User: The target is glutaredoxin-1: MSNVKAFVDGIIQSNKVAVFSKSYCPYCHKARNALESQNLKEGTMKWVEIEDNPDCEKIQDYLKDLTGSRSVPRVFINQKFVGGGDDTAAAAKNGKLAKLLKEAGAV

The starting antibody Fv, numbered sequentially along its heavy (H:) and light (L:) chains, is: VH: QVQLVQSGAEVKKPGASVKVSCKASGYTFTDYNMHWVRQAPGQGLEWMGRILPEYGWTKYAPRLQDRVTMTRDTSTSTVYMELSSLRSEDTAVYYCARDFFNDPWYWGQGTTVTVSS VL: DVVMTQSPLSLPVTLGQPASISCKSSQSLDSGDGIIGLNWFQQRPGQSPRRLIYWADTRDSGVPDRFSGSGSGTDFTLKISRVEAEDVGVYYCMQSYTSVYTFGQGTRLEIK

Predicted structure:
Amino acid sequence: MSNVKAFVDGIIQSNKVAVFSKSYCPYCHKARNALESQNLKEGTMKWVEIEDNPDCEKIQDYLKDLTGSRSVPRVFINQKFVGGGDDTAAAAKNGKLAKLLKEAGAV
Amino acid sequence: QVQLVQSGAEVKKPGASVKVSCKASGYTFTDYNMHWVRQAPGQGLEWMGRILPEYGWTKYAPRLQDRVTMTRDTSTSTVYMELSSLRSEDTAVYYCARDFFNDPWYWGQGTTVTVSS
Amino acid sequence: DVVMTQSPLSLPVTLGQPASISCKSSQSLDSGDGIIGLNWFQQRPGQSPRRLIYWADTRDSGVPDRFSGSGSGTDFTLKISRVEAEDVGVYYCMQSYTSVYTFGQGTRLEIK
Repeated sequence: MSNVKAFVDGIIQSNKVAVFSKSYCPYCHKARNALESQNLKEGTMKWVEIEDNPDCEKIQDYLKDLTGSRSVPRVFINQKFVGGGDDTAAAAKNGKLAKLLKEAGAV
Repeated sequence: QVQLVQSGAEVKKPGASVKVSCKASGYTFTDYNMHWVRQAPGQGLEWMGRILPEYGWTKYAPRLQDRVTMTRDTSTSTVYMELSSLRSEDTAVYYCARDFFNDPWYWGQGTTVTVSS
Repeated sequence: DVVMTQSPLSLPVTLGQPASISCKSSQSLDSGDGIIGLNWFQQRPGQSPRRLIYWADTRDSGVPDRFSGSGSGTDFTLKISRVEAEDVGVYYCMQSYTSVYTFGQGTRLEIK
């Protein structure tokens, strides 16, 4: 469990945009499209496919502790939880995503 | 452009092991799963497993799990598939293939492994 | 493991005529969320495979319009509206809905 916390927290803390994803997840594709539409600076987003991590279930449990849900995607900007796929797409449409990314220095 | 270049053909005896390499170029190697798929002569495709190069995480087909090991070397952008305790039934062309979401799957040229009877 | 069953296994077709290939899965590949973990691959003689369709009905980049995919749940179909000589080869469905991927046994398309 401490390895899981260190792994997840490390990714969130070290990257302006951090996304926990599974490669076959449609909502993860929705979040990706929304973030890519924002012309991110190179090197500012860490995208992690977690399905094959031996501790995938524990990672999702920890993400539930942090965000209220074990579902993917879990999108973080400037260490703050932004939402899942639908939330991220909505934030792109209403301009909130662009604002969060600018404040984080990711654009 | 994306290229996957595999090591050359191998002839092995039953009971031996084989290690096939797949060198990637033209993309960020660590970001994409690499799959291994094999095809026995005149037969269909069989998914063997995948590896995520950044972390070395693997998933194997249960039928092969006890005999297959996939590894990578990020400094050379190369993945490896090792199959042990070879049998004549393991005679096949072995492919590496890269996937990612909506991106087209890119395939290596294939490596023929022949297990002599 | 999810078993993928294709029919027919051999499909002779006259040039310019349509072709249809069926794929059935032993469990649903559709969770109701709109993304279906079903893919179609083509393997021309002597070549590596190439993906044609993903998510049951979405063509990969560069795949001609004459290829289309459909289906949901456990029943899927690949159609070629007008078969051309270059379409000769073996077609495989593959499920990517579970963590362990599985292929169908293949359908060999050939020109009469």

Advisor: However plausible they seem, the structures and binding effects described here are all computed predictions, not measurements.

User: What does L:Asp33 to Ser do?

Advisor: It is expected to hurt, so the starting design remains the parent. The aspartate, in CDR-L1, rests against the target's Tyr27. The mutant cannot be placed with confidence, which leaves the cause uncertain.

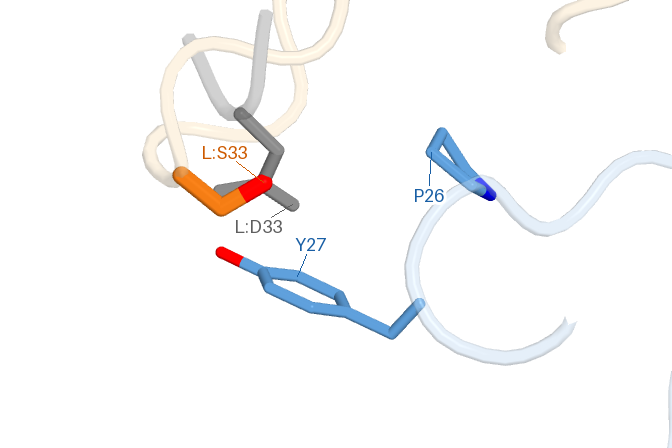
L:Asp33 to Ser is shown with the old side chain gray, the new one orange, and target residues Pro26 and Tyr27 blue. Dashes in these pictures mark polar contacts in a single prediction; the text goes by what most predictions agree on, which may be fewer bonds.

User: What about H:Asn33 to Val together with H:Arg50 to Thr?

Advisor: The pair is expected to hurt, and neither is kept. H:Asn33 in CDR-H1 only grazes the target's Glu51 and Asp52, while H:Arg50 in CDR-H2 forms a salt bridge with that aspartate. Removing a positive charge beside acidic residues is a plausible cost, but the mutant has no reliable pose, and the two effects cannot be separated.

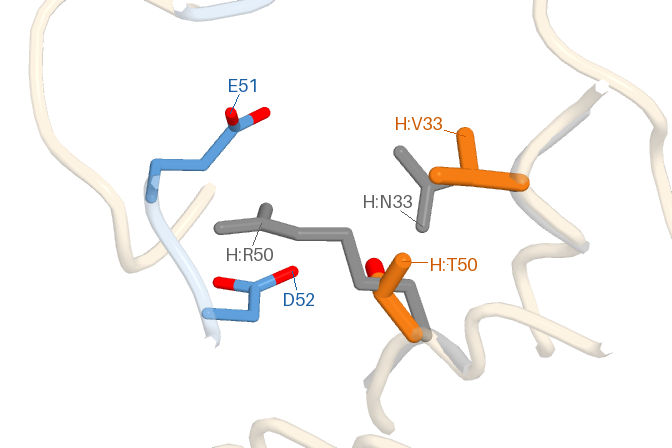
H:Asn33 to Val and H:Arg50 to Thr are laid onto the parent's pose beside target Glu51 and Asp52.

User: And H:Tyr55 to His?

Advisor: This is expected to hurt, so tyrosine stays. Its ring, in CDR-H2, lies against the target's Phe7 and Val48. Histidine is smaller and more polar and probably suits that hydrophobic patch less well, though its placement is uncertain.

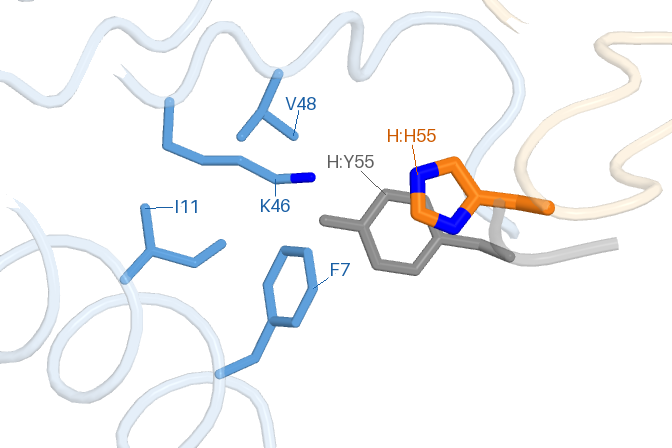
H:Tyr55 to His appears with target Phe7, Ile11, Lys46 and Val48.

User: How does H:Asp99 to Asn fare?

Advisor: It is expected to help, and this mutant becomes the parent. The CDR-H3 aspartate has no consistent target contact, and asparagine merely brushes the target's Ser23. Nearby, H:Phe101 gains contact with target Arg32 and H:Asn102 with target His29, while H:Trp57 loses target Pro54. The benefit may be indirect, with removal of the charge letting the loop settle differently.

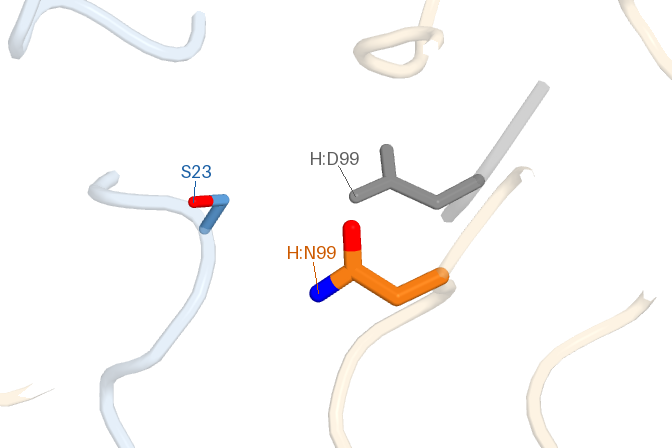
H:Asp99 to Asn is shown beside target Ser23.

User: What happens with H:Asn33 to Lys?

Advisor: Lysine is expected to help and is carried forward. Where asparagine only skims the target's Glu49, Glu51 and Asp52, lysine forms salt bridges with them and lies along Glu49. Its length and positive charge appear well matched to this acidic cluster. Elsewhere, L:Ser31 gains contact with target Pro26 as L:Trp55 loses it, and L:Ile35 reaches target His29.

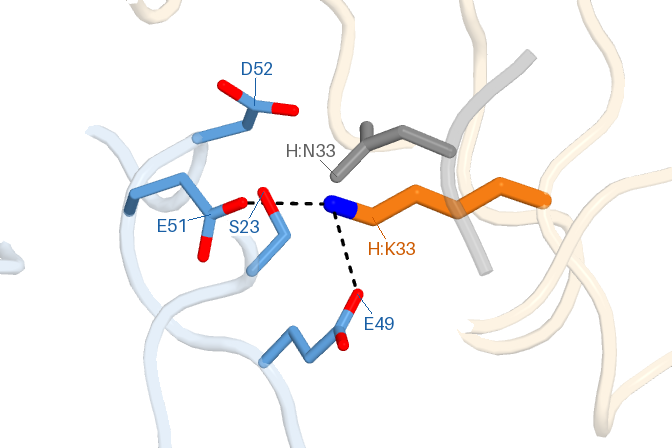
H:Asn33 to Lys is drawn with target Ser23, Glu49, Glu51 and Asp52.

User: And L:Ser99 to Lys?

Advisor: Little difference is expected, and the parent stands. Serine, in CDR-L3, sits against the target's Tyr24, whereas lysine hydrogen-bonds to the backbone of target Glu51. L:Ser31 also loses target Pro26, so the gain and losses may cancel.

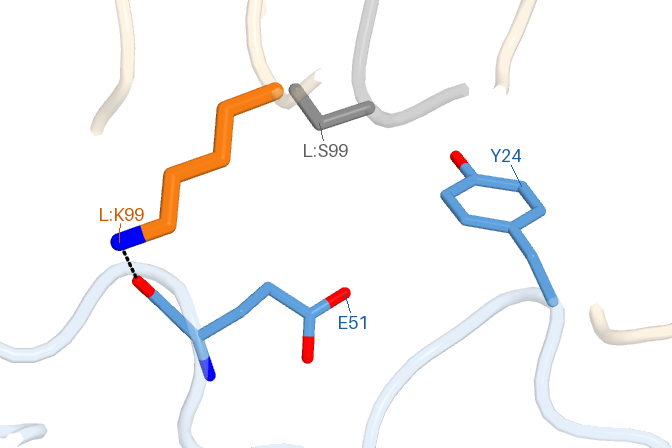
L:Ser99 to Lys appears with target Tyr24 and Glu51.

User: What about L:Ser99 to Phe?

Advisor: That mutation is expected to hurt and is dropped. The ring also trades target Tyr24 for Glu51, and L:Ser31 again loses target Pro26, although H:Lys59 gains target Asp52. Unlike lysine, phenylalanine offers the glutamate no hydrogen bond, which may leave the losses uncompensated.

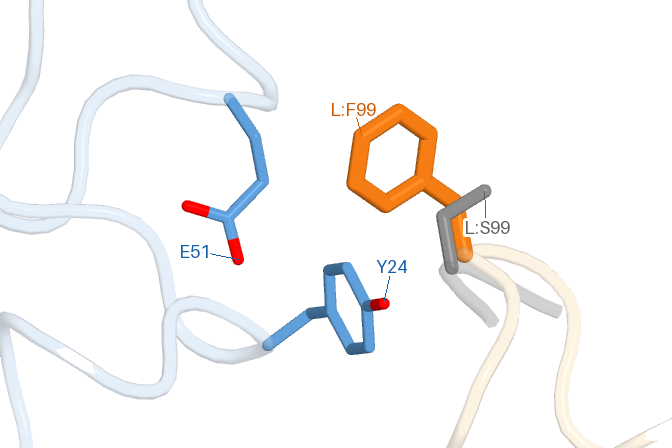
L:Ser99 to Phe appears with target Tyr24 and Glu51.

User: What does H:Trp57 to Ser do?

Advisor: It is expected to hurt badly, so tryptophan is retained. This CDR-H2 residue spans the target's Phe7, Val48, Asp52 and Asn53. No dependable pose emerges for the mutant, but serine is presumably far too small to cover that surface.

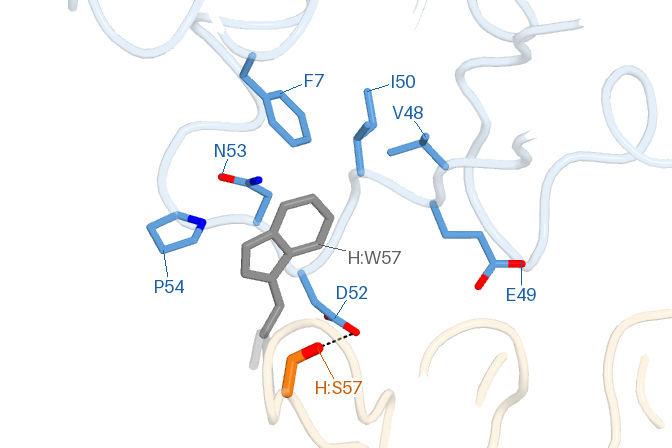
H:Trp57 to Ser is shown among target residues including Phe7, Val48, Asp52 and Asn53.

User: And H:Leu52 to Tyr?

Advisor: This one is expected to help, giving a new parent. Leucine, in CDR-H2, hardly reaches the target's Glu49. Tyrosine presses against it and hydrogen-bonds to the backbone of target Trp47 and Glu49, while H:Tyr55 picks up contact with target Val48. The likely advantage is a ring that fills the gap and carries a hydroxyl to exposed backbone.

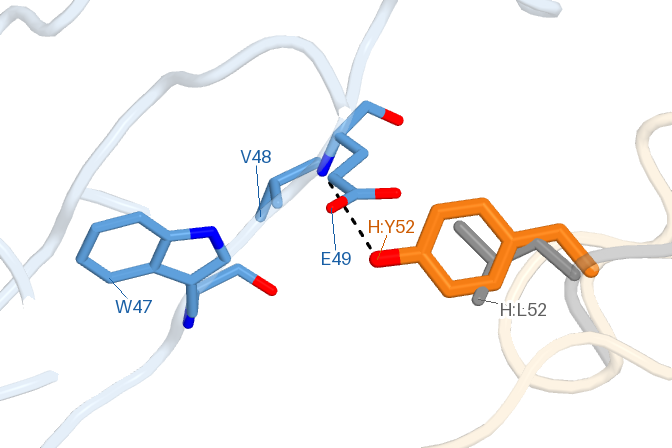
H:Leu52 to Tyr is drawn with target Trp47, Val48 and Glu49.

User: How does L:Asp33 to Ser fare on this parent?

Advisor: Here it is expected neither to help nor to hurt, and it is not adopted. The aspartate now has no stable target contact, and serine rests on the target's Pro26. In the starting design the aspartate touches target Tyr27, so there may now be less to lose by replacing it.

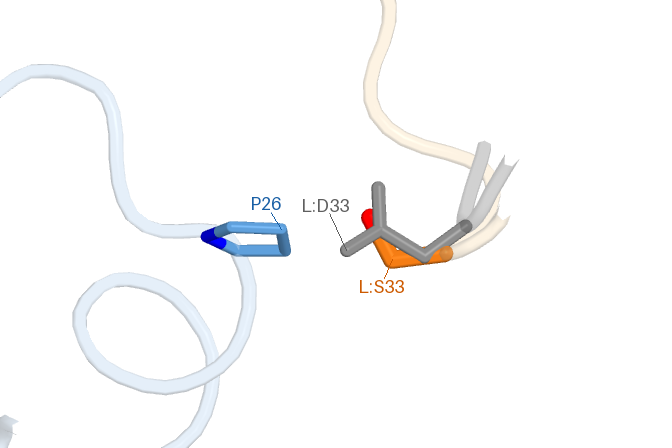
L:Asp33 to Ser is shown beside target Pro26.

User: What if H:Asn102 to Lys accompanies L:Asp33 to Ser?

Advisor: Together they are expected to help, and both enter the parent. In CDR-H3, asparagine's hydrogen bond to target His29 gives way to a glancing contact between lysine and target Asn33. L:Ser33 again meets target Pro26, and L:Ser99 gains contact with target Tyr24. Since the serine alone is neutral, the lysine seems responsible, by itself or in combination, though its contacts do not show why.

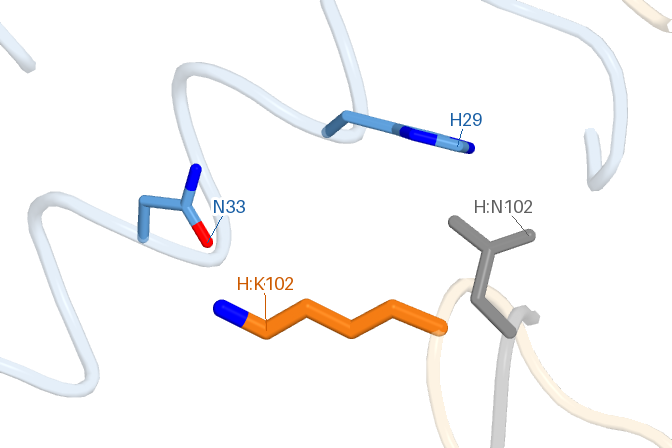
H:Asn102 to Lys appears with target His29 and Asn33.

User: What about H:Tyr52 to Asp?

Advisor: Aspartate is expected to hurt, so the parent is unchanged. The hydrogen bonds to the backbone of target Trp47 and Glu49 disappear, leaving a faint touch on Glu49, and H:Tyr55 loses target Val48. Aspartate is probably too short, and its charge may be unwelcome beside a glutamate.

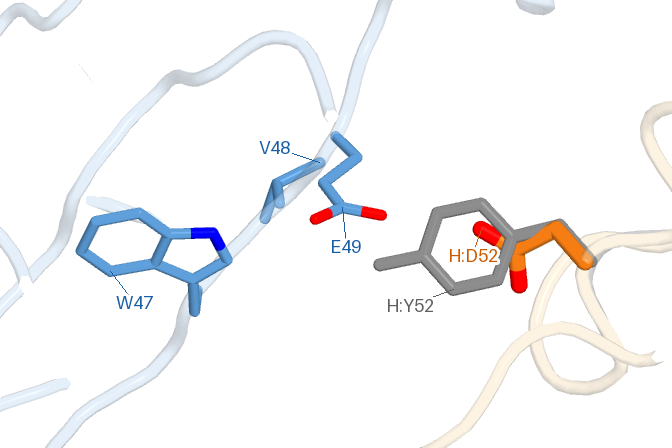
H:Tyr52 to Asp is drawn with target Trp47, Val48 and Glu49.

User: And H:Phe101 to Ser?

Advisor: This is expected to hurt a great deal and is not kept. The CDR-H3 phenylalanine nestles among the target's Ser23, His29, Arg32 and Trp47. Serine offers only a hydrogen bond to His29, apparently a poor substitute for that packing.

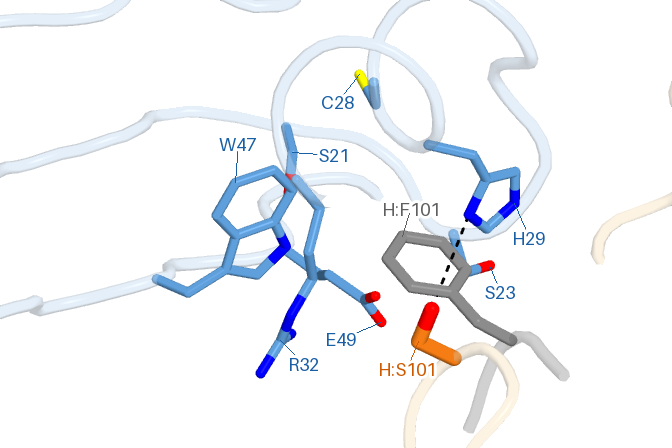
H:Phe101 to Ser is shown among target residues including Ser23, His29, Arg32 and Trp47.

User: What does L:Gly37 to Leu do?

Advisor: It is expected to help, and the mutant takes over as parent. Glycine, in CDR-L1, makes no lasting target contact, whereas leucine reaches the target's Tyr24, Pro26 and His29. In CDR-L3, L:Tyr97 gains contact with target Pro26 and L:Tyr101 a hydrogen bond to target Ser23. Leucine seems to fill an empty space against these rings without introducing polar groups that need partners.

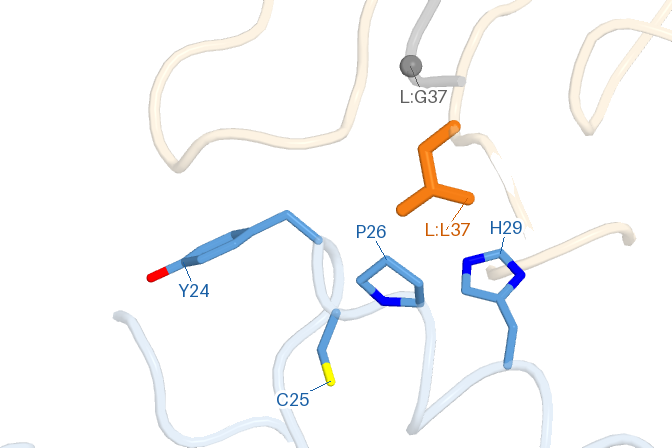
L:Gly37 to Leu appears with target Tyr24, Cys25, Pro26 and His29.

User: How about H:Trp57 to Tyr with L:Ser33 to Met?

Advisor: The combination is expected to hurt severely, and both are discarded. Tyrosine keeps target Asp52 and Asn53, hydrogen-bonds to the latter and adds Pro54, but gives up Phe7. Methionine keeps target Pro26 and Tyr27 and adds Lys30, but lacks serine's backbone hydrogen bond to Tyr27. L:Leu37 also loses target Pro26 and His29, and L:Trp55 its hydrogen bond to that histidine. The losses seem to outweigh the new contacts, though neither mutation can be singled out.

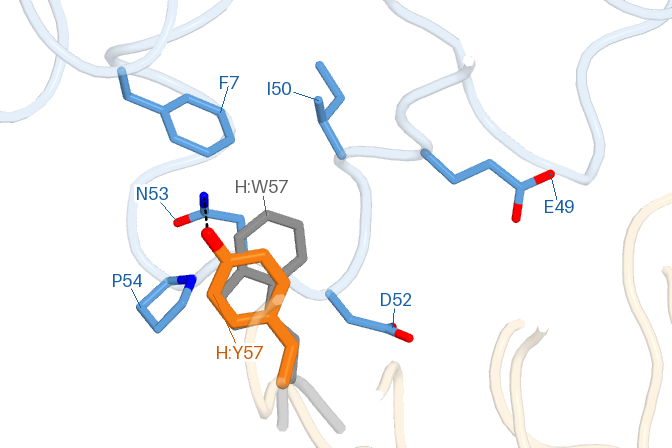
H:Trp57 to Tyr is drawn with target residues including Phe7, Asp52, Asn53 and Pro54.

User: And H:Phe101 to Pro?

Advisor: Proline is expected to hurt, so phenylalanine stays. In this parent the aromatic ring touches the target's Cys28, His29 and Trp47, of which proline retains only His29. H:Phe100 loses target Glu49, while H:Lys102 and L:Trp55 gain packing against target Asn33. The missing aromatic ring is again a likely cause, and proline may also alter the loop's shape.

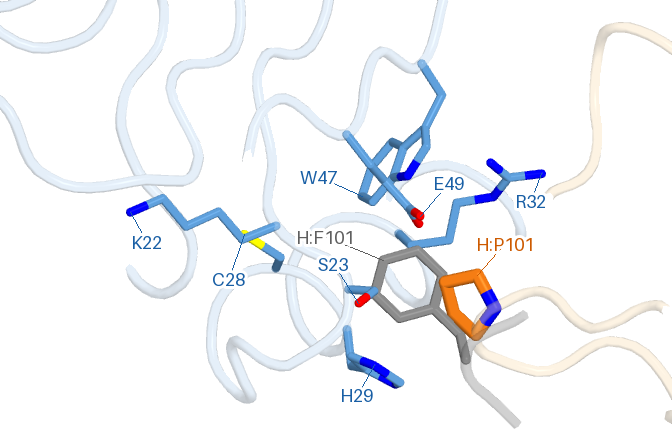
H:Phe101 to Pro is shown among target residues including Cys28, His29, Trp47 and Glu49.

User: What happens with H:Tyr55 to Asp plus L:Ile35 to Glu?

Advisor: They are expected to hurt greatly, and the parent stands. H:Tyr55 covers the target's Phe7 and Val48, and L:Ile35 in CDR-L1 lies against target Pro26, His29 and Lys30. Putting charges into these packed sites probably carries a cost in shedding water, but the mutant's pose is unresolved and each mutation's share is unknown.

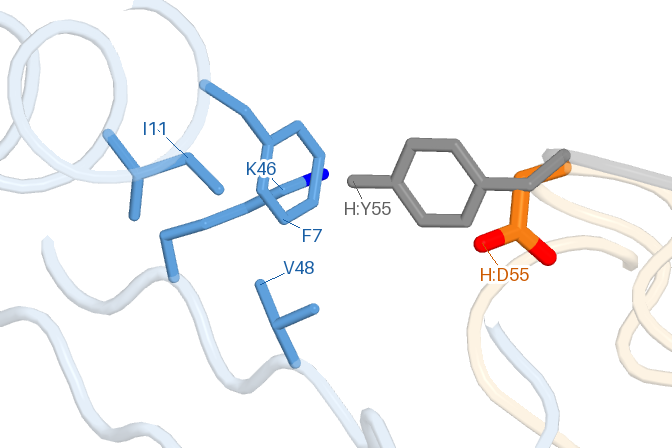
H:Tyr55 to Asp is laid onto the parent's pose beside target Phe7, Ile11, Lys46 and Val48.

User: Which design comes out best overall?

Advisor: It is the current parent, which combines H:Asn33 to Lys, H:Leu52 to Tyr, H:Asp99 to Asn, H:Asn102 to Lys, L:Asp33 to Ser and L:Gly37 to Leu. It is predicted to be far better than the start, with a confidently modelled interface.

Its sequence is: VH: QVQLVQSGAEVKKPGASVKVSCKASGYTFTDYKMHWVRQAPGQGLEWMGRIYPEYGWTKYAPRLQDRVTMTRDTSTSTVYMELSSLRSEDTAVYYCARNFFKDPWYWGQGTTVTVSS VL: DVVMTQSPLSLPVTLGQPASISCKSSQSLDSGSGIILLNWFQQRPGQSPRRLIYWADTRDSGVPDRFSGSGSGTDFTLKISRVEAEDVGVYYCMQSYTSVYTFGQGTRLEIK

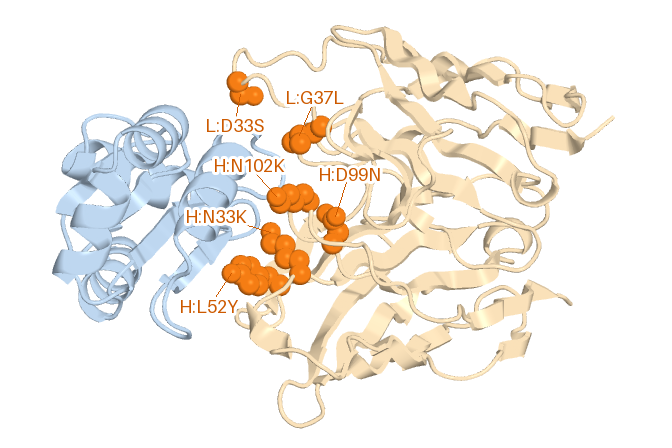
The whole final complex is shown with the target pale blue, the binder pale orange, and side chains that differ from the start as orange spheres.

User: What does this target want from a binder?

Advisor: The predictions favor positive charge facing the target's Glu49, Glu51 and Asp52, supplied by H:Lys33 and H:Arg50. Around that they favor large aromatics: H:Tyr55 and H:Trp57 on target Phe7 and its surroundings, H:Phe101 against target His29 and Trp47, and H:Tyr52 hydrogen-bonding to the backbone of that tryptophan. On the light chain, aliphatic L:Leu37 and L:Ile35 cover target Pro26 and His29. Neutral H:Asn99 is preferred to aspartate, and H:Lys102 is favored alongside L:Ser33, both for less evident reasons.

They argue against shrinking the heavy-chain aromatics, placing acids at packed positions or beside the acidic cluster, and putting phenylalanine in place of L:Ser99. New contacts look most useful where the old side chain scarcely reaches the target, and less so when they come at the expense of existing packing.